The target is non-specific lipid-transfer protein-like 1 from Syrphini.

Target sequence: MNSQVIIEKIMEKMQAVDPAERTIFVIYQFHFTKADGTPSKSFVFDLKDLKIYEGTTDKADGEVTIIDEDFYALVSKKMSLDEYIASGKAKMSGNVSDLKKLVEKYHI

Starting minibinder sequence: SQVLSGEQEAALAALRARSRRRFLRRLRMLDSMLRMLGPGASFAERIAAYFHFLRQVRADAQEDEAEERRIRQ

A model of the two together, with the target as the first chain:
Amino acid sequence: MNSQVIIEKIMEKMQAVDPAERTIFVIYQFHFTKADGTPSKSFVFDLKDLKIYEGTTDKADGEVTIIDEDFYALVSKKMSLDEYIASGKAKMSGNVSDLKKLVEKYHI
Amino acid sequence: SQVLSGEQEAALAALRARSRRRFLRRLRMLDSMLRMLGPGASFAERIAAYFHFLRQVRADAQEDEAEERRIRQ
């Protein structure tokens, strides 16, 4: 799984941070799939406790299901977010009214 | 398992301290983005914020790895 290498690098960064120095409070659940959609691994990105671990949680503030290759391409800047959305792979639900604000303020 | 000079060890310690501060800054930026969106943000909005953060952290890690290699030469 190519995304494993990226996840391990982020884990290393988190381990170097004293938890007393952070103020963010987000837990995010990732479910990785193979290209055909069959389940692979799931990871919890616990930014509250500054750890990433394989598994699931009922405490997540958000949840993403994504193909492993797409995760790798998005994080590596080999695929843009616009391309990912345009491909139809991202299920778009709800209002996207604040997306323009993010793009303008943070240049994403 | 190379033996490092005192100067190399100090440079690696400085690199690690700078890397930690930069990662905390990336976390604060993610927090700002998520607070702008609020709890009702759509999937697309949260994906944009989260993957921007991940891209920054990955790029930072690559830069740090290159600098570490330079220090260890």

All structures and binding effects here are predicted by computation, and none has been measured.

## Variant 1: L37I

Problem: The binder's Leu37, in helix 1, rests against target Asp98 and Leu102. Is L37I likely to gain or lose affinity?

Solution: Likely to lose affinity, so the starting design remains the incumbent. No reliable binding geometry emerges. Isoleucine branches closer to the backbone, which may spoil the fit.

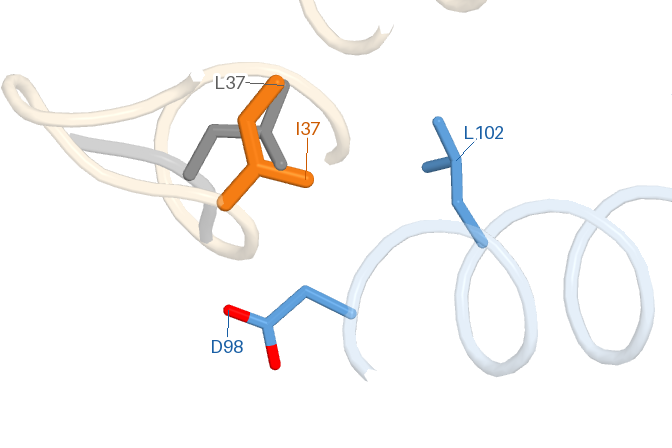
L37I near target Asp98 and Leu102, with the old side chain gray, the new one orange and target residues blue. Here and below, any dashes link polar atoms that lie close in one sampled model; the text follows the consensus of the predictions, so the two can differ.

## Variant 2: R22W+L34K+A48G

Problem: In binder helix 1, Arg22 lies near the target's like-charged Lys13, and Leu34 touches target Val26. Ala48, in helix 2, grazes target Leu81, Leu99 and Ile108. Does R22W+L34K+A48G reduce predicted affinity?

Solution: Yes, sharply, and the binder's placement becomes uncertain. Lysine beside a hydrophobic patch or a helix-loosening glycine could be responsible, but the effects cannot be separated.

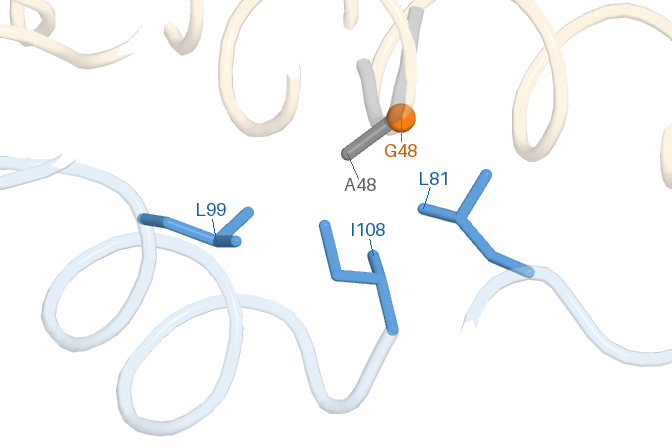
A48G, overlaid on the earlier design's pose, with target Leu81, Leu99 and Ile108.

## Variant 3: L37Q

Problem: L37Q puts a polar amide where the binder's Leu37 meets target Asp98 and Leu102. How does the variant compare with the incumbent?

Solution: It is predicted to bind worse, with no dependable pose. Since isoleucine also loses, the site probably favors both leucine's shape and its hydrophobicity.

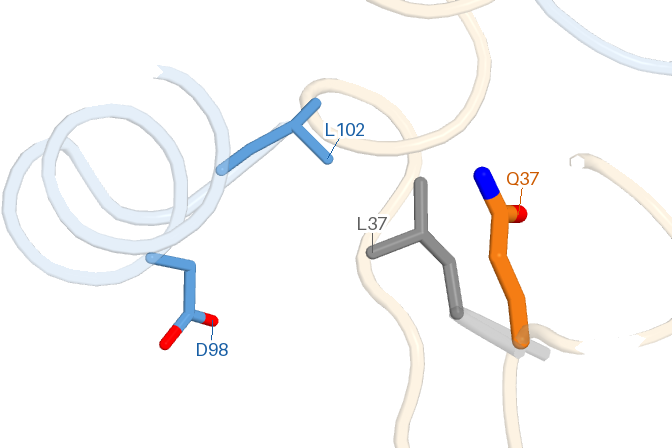
L37Q with target Asp98 and Leu102.

## Variant 4: R55K

Problem: The binder's Arg55, in helix 2, hydrogen-bonds to the backbone of target Leu74 and Met79 and leans on Leu74, Val75 and Lys77. Is R55K likely to gain or lose affinity?

Solution: Likely to lose a great deal, and the model cannot place the binder confidently. Lysine keeps the charge but presumably cannot bridge two backbone carbonyls as arginine's broad guanidinium group can.

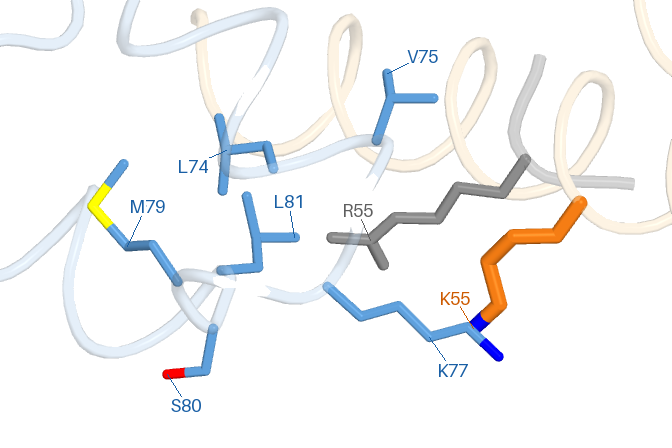
R55K with target Leu74, Val75, Lys77 and Met79.

## Variant 5: Y50S

Problem: The binder's Tyr50, in helix 2, lies on target strand residues Tyr28, Phe30 and Phe45. Does Y50S reduce predicted affinity?

Solution: No, it leaves it about as is, and the incumbent stays. Ser50 trades the ring's packing for a hydrogen bond to target Tyr28. Tyrosine may be an imperfect fit here, since removing its ring costs so little.

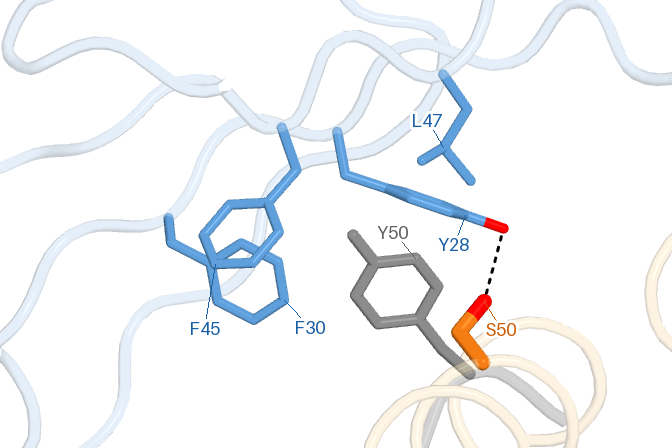
Y50S with target Tyr28, Phe30, Phe45 and Leu47.

## Variant 6: R46Y+F51Y+R55Q

Problem: In binder helix 2, Arg46 brushes target Tyr28, Phe51 nestles among target Phe30, Ile66, Phe71, Leu74 and Val75, and Arg55 bonds to the target backbone. How does R46Y+F51Y+R55Q compare with the incumbent?

Solution: It is predicted to bind far worse, without a trustworthy pose. Losing Arg55 is a plausible cause given R55K, although the other mutations may contribute.

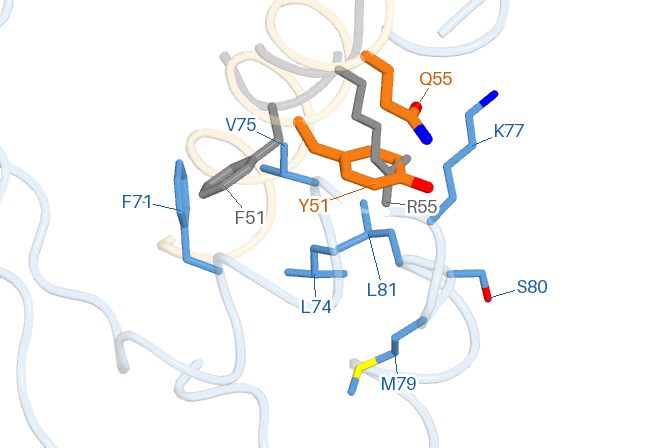
F51Y+R55Q with target Phe71, Leu74, Val75, Lys77 and Met79.

## Variant 7: R20F+E45L+R46F

Problem: The binder's Arg20, in helix 1, touches target Ala16 and Val17 and forms a salt bridge with Glu21. In helix 2, binder Glu45 hydrogen-bonds to the backbone of target Ser97, Asp98 and Leu99, despite Asp98's like charge, and binder Arg46 skims target Tyr28. Is R20F+E45L+R46F likely to gain or lose affinity?

Solution: Likely to lose heavily, with the pose unresolved. Three charged side chains become hydrophobic, probably sacrificing polar interactions, but no single mutation can be blamed.

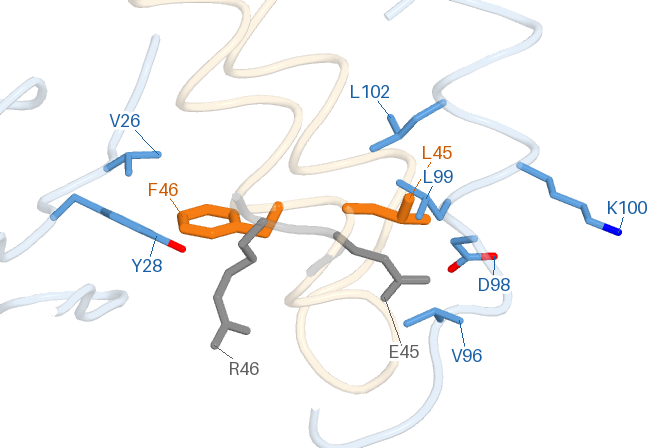
E45L+R46F, overlaid on the earlier design's pose, with target Tyr28, Val96, Asp98 and Leu99.

## Variant 8: Y50M

Problem: Y50M places a flexible, nonpolar side chain where the binder's Tyr50 meets target Tyr28, Phe30 and Phe45. Does it reduce predicted affinity?

Solution: No, it raises it greatly, and the variant becomes the incumbent. Met50 contacts target Tyr28, Phe45 and Leu47, while binder Leu27 shifts from target Ile24 and Leu47 to Leu50. This patch seems to reward hydrophobic packing without a hydroxyl, which neither tyrosine nor serine offers.

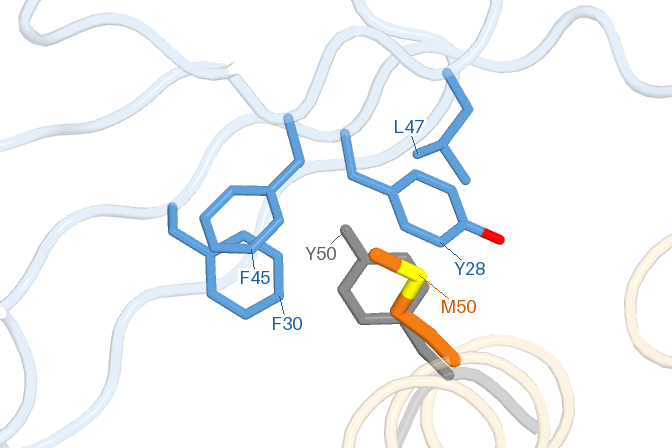
Y50M with target Tyr28, Phe30, Phe45 and Leu47.

## Variant 9: R58Y

Problem: The binder's Arg58, in helix 2, touches target Ile6, Val75 and Ser76 and hydrogen-bonds to Ser76. Following R58Y, how does the binder compare with the incumbent?

Solution: It is predicted to bind better, so Tyr58 joins Met50 in the new incumbent. The hydrogen bond goes, but the ring keeps those neighbors and adds target Lys9. Aromatic packing and one less positive charge near that lysine may both help.

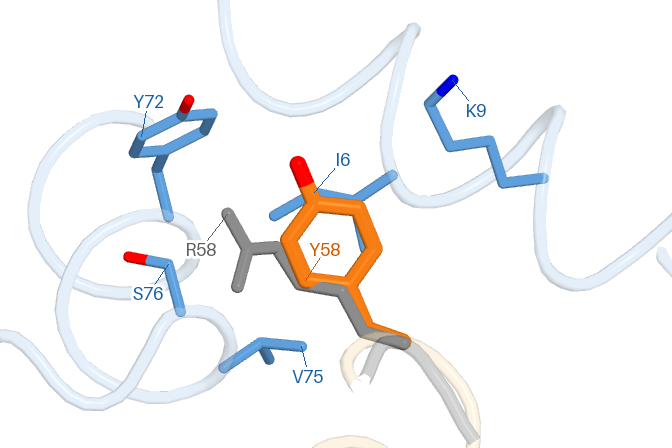
R58Y with target Ile6, Lys9, Val75 and Ser76.

## Variant 10: M36E

Problem: The binder's Met36, in helix 1, lies against target Lys105 and Tyr106. Is M36E likely to gain or lose affinity?

Solution: Likely neither; affinity probably holds, and the incumbent stays. Glu36 forms a salt bridge with target Lys105 and a hydrogen bond to Tyr106, while binder Leu37 loses touch with target Leu102. The polar gains may merely offset lost packing.

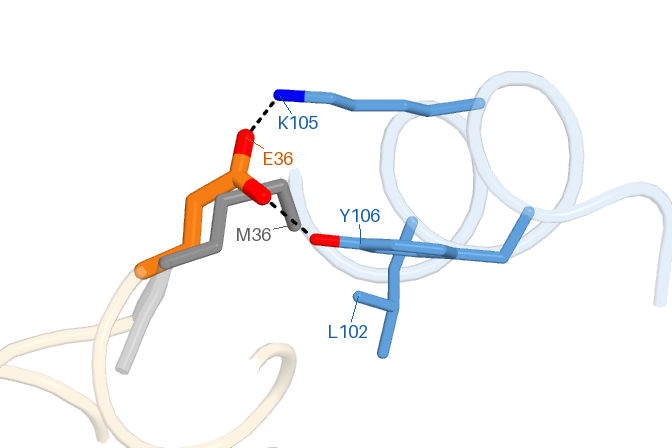
M36E with target Leu102, Lys105 and Tyr106.

## Variant 11: A44D

Problem: The binder's Ala44, early in helix 2, touches target Met92. Does A44D reduce predicted affinity?

Solution: No, it is essentially unchanged, and the mutation is not kept. Asp44 gives up that contact and only grazes target Leu99, suggesting this position contributes little.

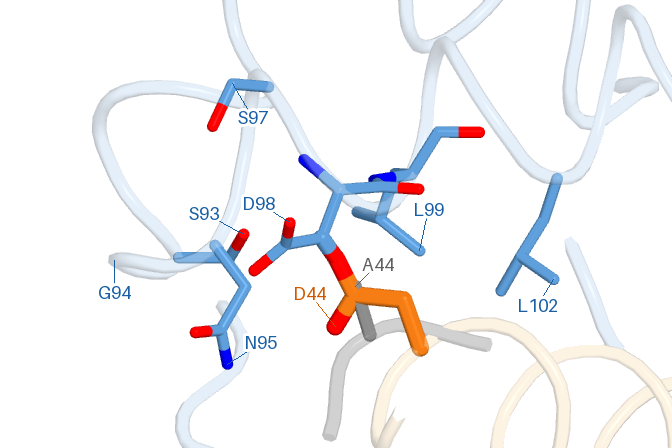
A44D with target Asn95, Ser97, Asp98 and Leu99.

## Variant 12: M36E+E45A+M50F

Problem: Binder Met36 touches target Lys105 and Tyr106, binder Glu45 presses against the target's like-charged Asp98, and binder Met50 contacts target Tyr28, Phe45 and Leu47. How does M36E+E45A+M50F compare with the incumbent?

Solution: It is predicted to bind better, and all three mutations carry forward. Glu36 again pairs with target Lys105 and Tyr106. Ala45 fits against target Asp98 and Leu99, and the backbone of binder Ser42 gains a hydrogen bond to Asp98. Phe50 keeps methionine's partners and adds target Phe30. Since M36E alone is neutral, relieved repulsion or fuller hydrophobic packing may explain the gain, but neither is tested separately.

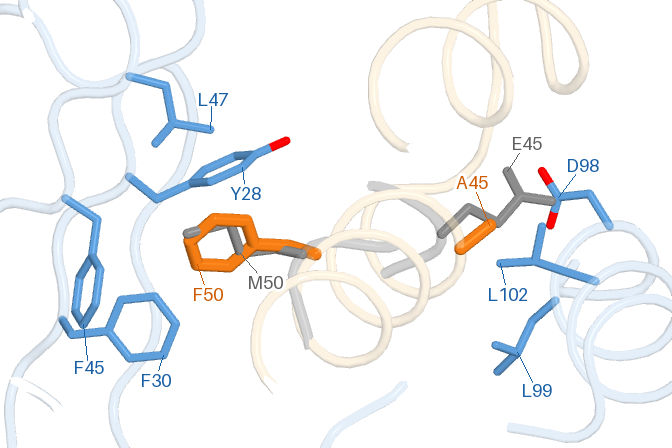
E45A+M50F with target Tyr28, Phe30, Phe45, Leu47, Asp98 and Leu99.

## Variant 13: A59S

Problem: The binder's Ala59, in helix 2, just reaches target Lys77. Is A59S likely to gain or lose affinity?

Solution: Likely neither, so alanine stays. Ser59 makes the same faint contact, and its hydroxyl apparently finds no partner at this edge.

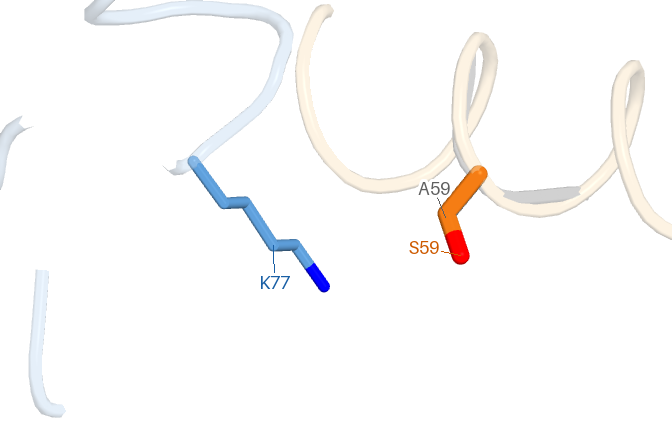
A59S with target Lys77.

## Variant 14: F51Y

Problem: The binder's Phe51 now sits among target Phe30, Phe71, Leu74 and Val75. Does F51Y reduce predicted affinity?

Solution: No, it stays about level, and the incumbent stands. Tyr51 keeps all those partners except Val75, while binder Arg55 loses its packing against target Leu74. The pocket seems to tolerate a hydroxyl without rewarding it.

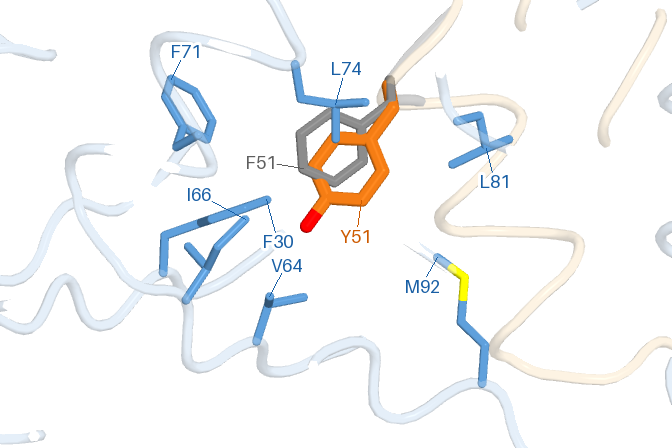
F51Y with target Phe30, Ile66, Phe71 and Leu74.

## Variant 15: L54E

Problem: The binder's Leu54, in helix 2, is surrounded by target Ile10, Phe45, Phe71 and Val75. Following L54E, how does the binder compare with the incumbent?

Solution: It is predicted to bind worse. Glu54 loses target Phe45 but keeps the other three neighbors. Burying an unpaired charge probably costs more than new packing by binder Phe43, Ile47 and Phe51 repays.

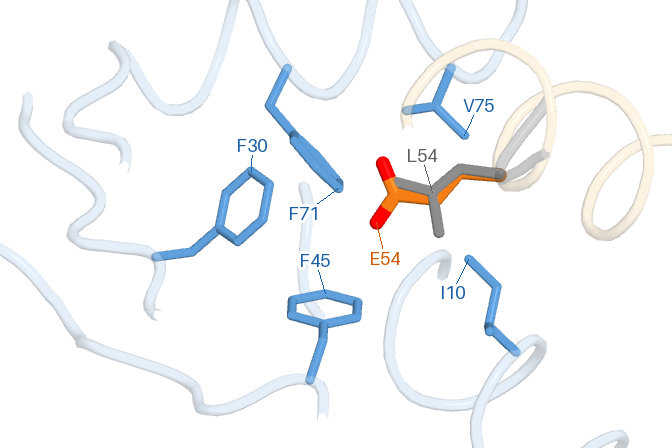
L54E with target Ile10, Phe30, Phe45, Phe71 and Val75.

## Variant 16: L34I+F51W+F53Q

Problem: Binder Leu34 lightly touches target Ile24, Val26 and Tyr28. Binder Phe51 occupies the pocket by target Phe71, and binder Phe53, also in helix 2, rests on target Leu47. Is L34I+F51W+F53Q likely to gain or lose affinity?

Solution: Likely to lose affinity. Ile34 remains peripheral and Trp51 adds target Ile66, but Gln53 has no stable target partner. Binder Leu37, Leu54 and Val57 each lose a contact too. Lost packing at 53 or crowding by tryptophan could be responsible.

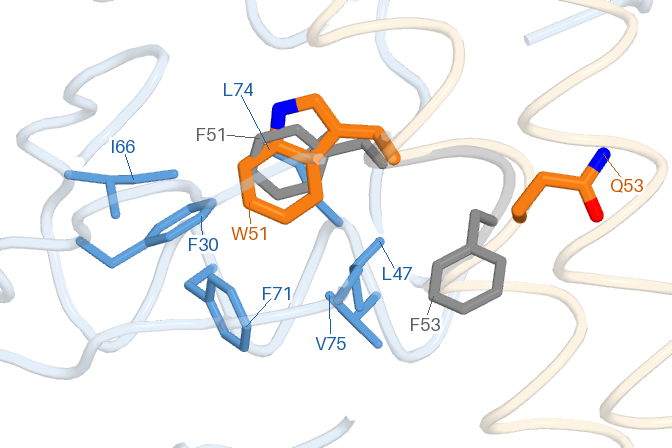
F51W+F53Q with target Phe30, Leu47, Ile66, Phe71, Leu74 and Val75.

## Variant 17: F51I

Problem: F51I removes the binder ring that meets target Phe30, Phe71, Leu74 and Val75. Does it reduce predicted affinity?

Solution: No, it remains about the same, and Phe51 is retained. Ile51 only brushes target Phe71 and Leu74. The contacts do not explain why so much packing is dispensable.

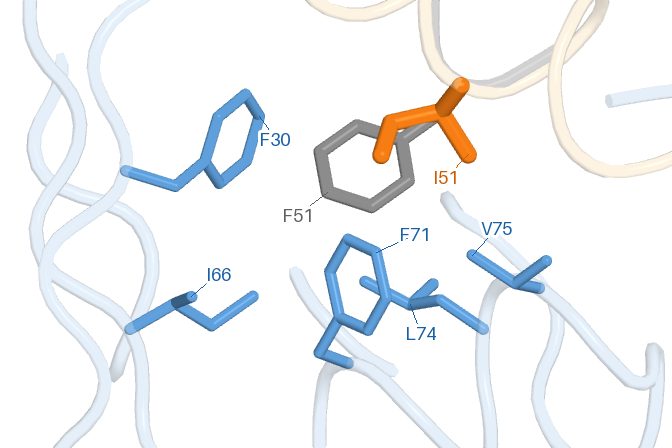
F51I with target Phe30, Ile66, Phe71, Leu74 and Val75.

## What the predictions favor

The best design is variant 12, which differs from the start by M36E+E45A+Y50F+R58Y and is predicted to bind far better, with a confidently modelled interface.

Final sequence: SQVLSGEQEAALAALRARSRRRFLRRLRMLDSMLRELGPGASFAARIAAFFHFLRQVYADAQEDEAEERRIRQ

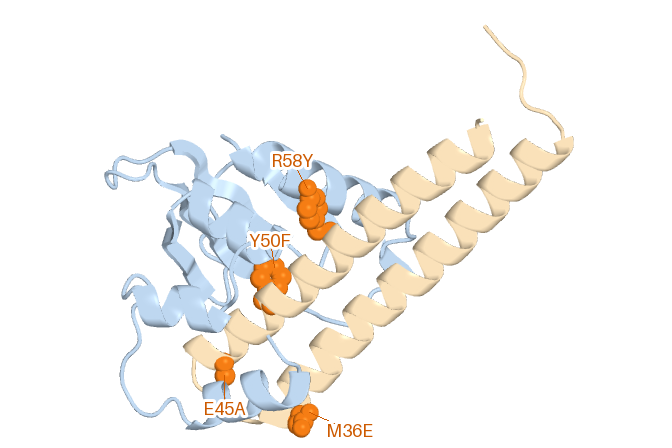
The final complex, with the target pale blue, the binder pale orange and side chains that differ from the start as orange spheres.

The predictions favor a hydrophobic face on binder helix 2. Position 50 does best with methionine or phenylalanine against the target's aromatic strands, 54 with leucine rather than a charge, and 58 with tyrosine beside target Ile6 and Lys9. Arginine at 55 appears important for gripping the target backbone, as does leucine at 37 for meeting target Leu102.

Glutamate at 36 and alanine at 45 suit the charges of target Lys105 and Asp98, though their predicted benefit appears only alongside Phe50. Binder positions 44, 51 and 59 tolerate the single mutations tried. The models argue against replacing the binder's Arg55 or Leu37, even conservatively, and against burying a charge at 54.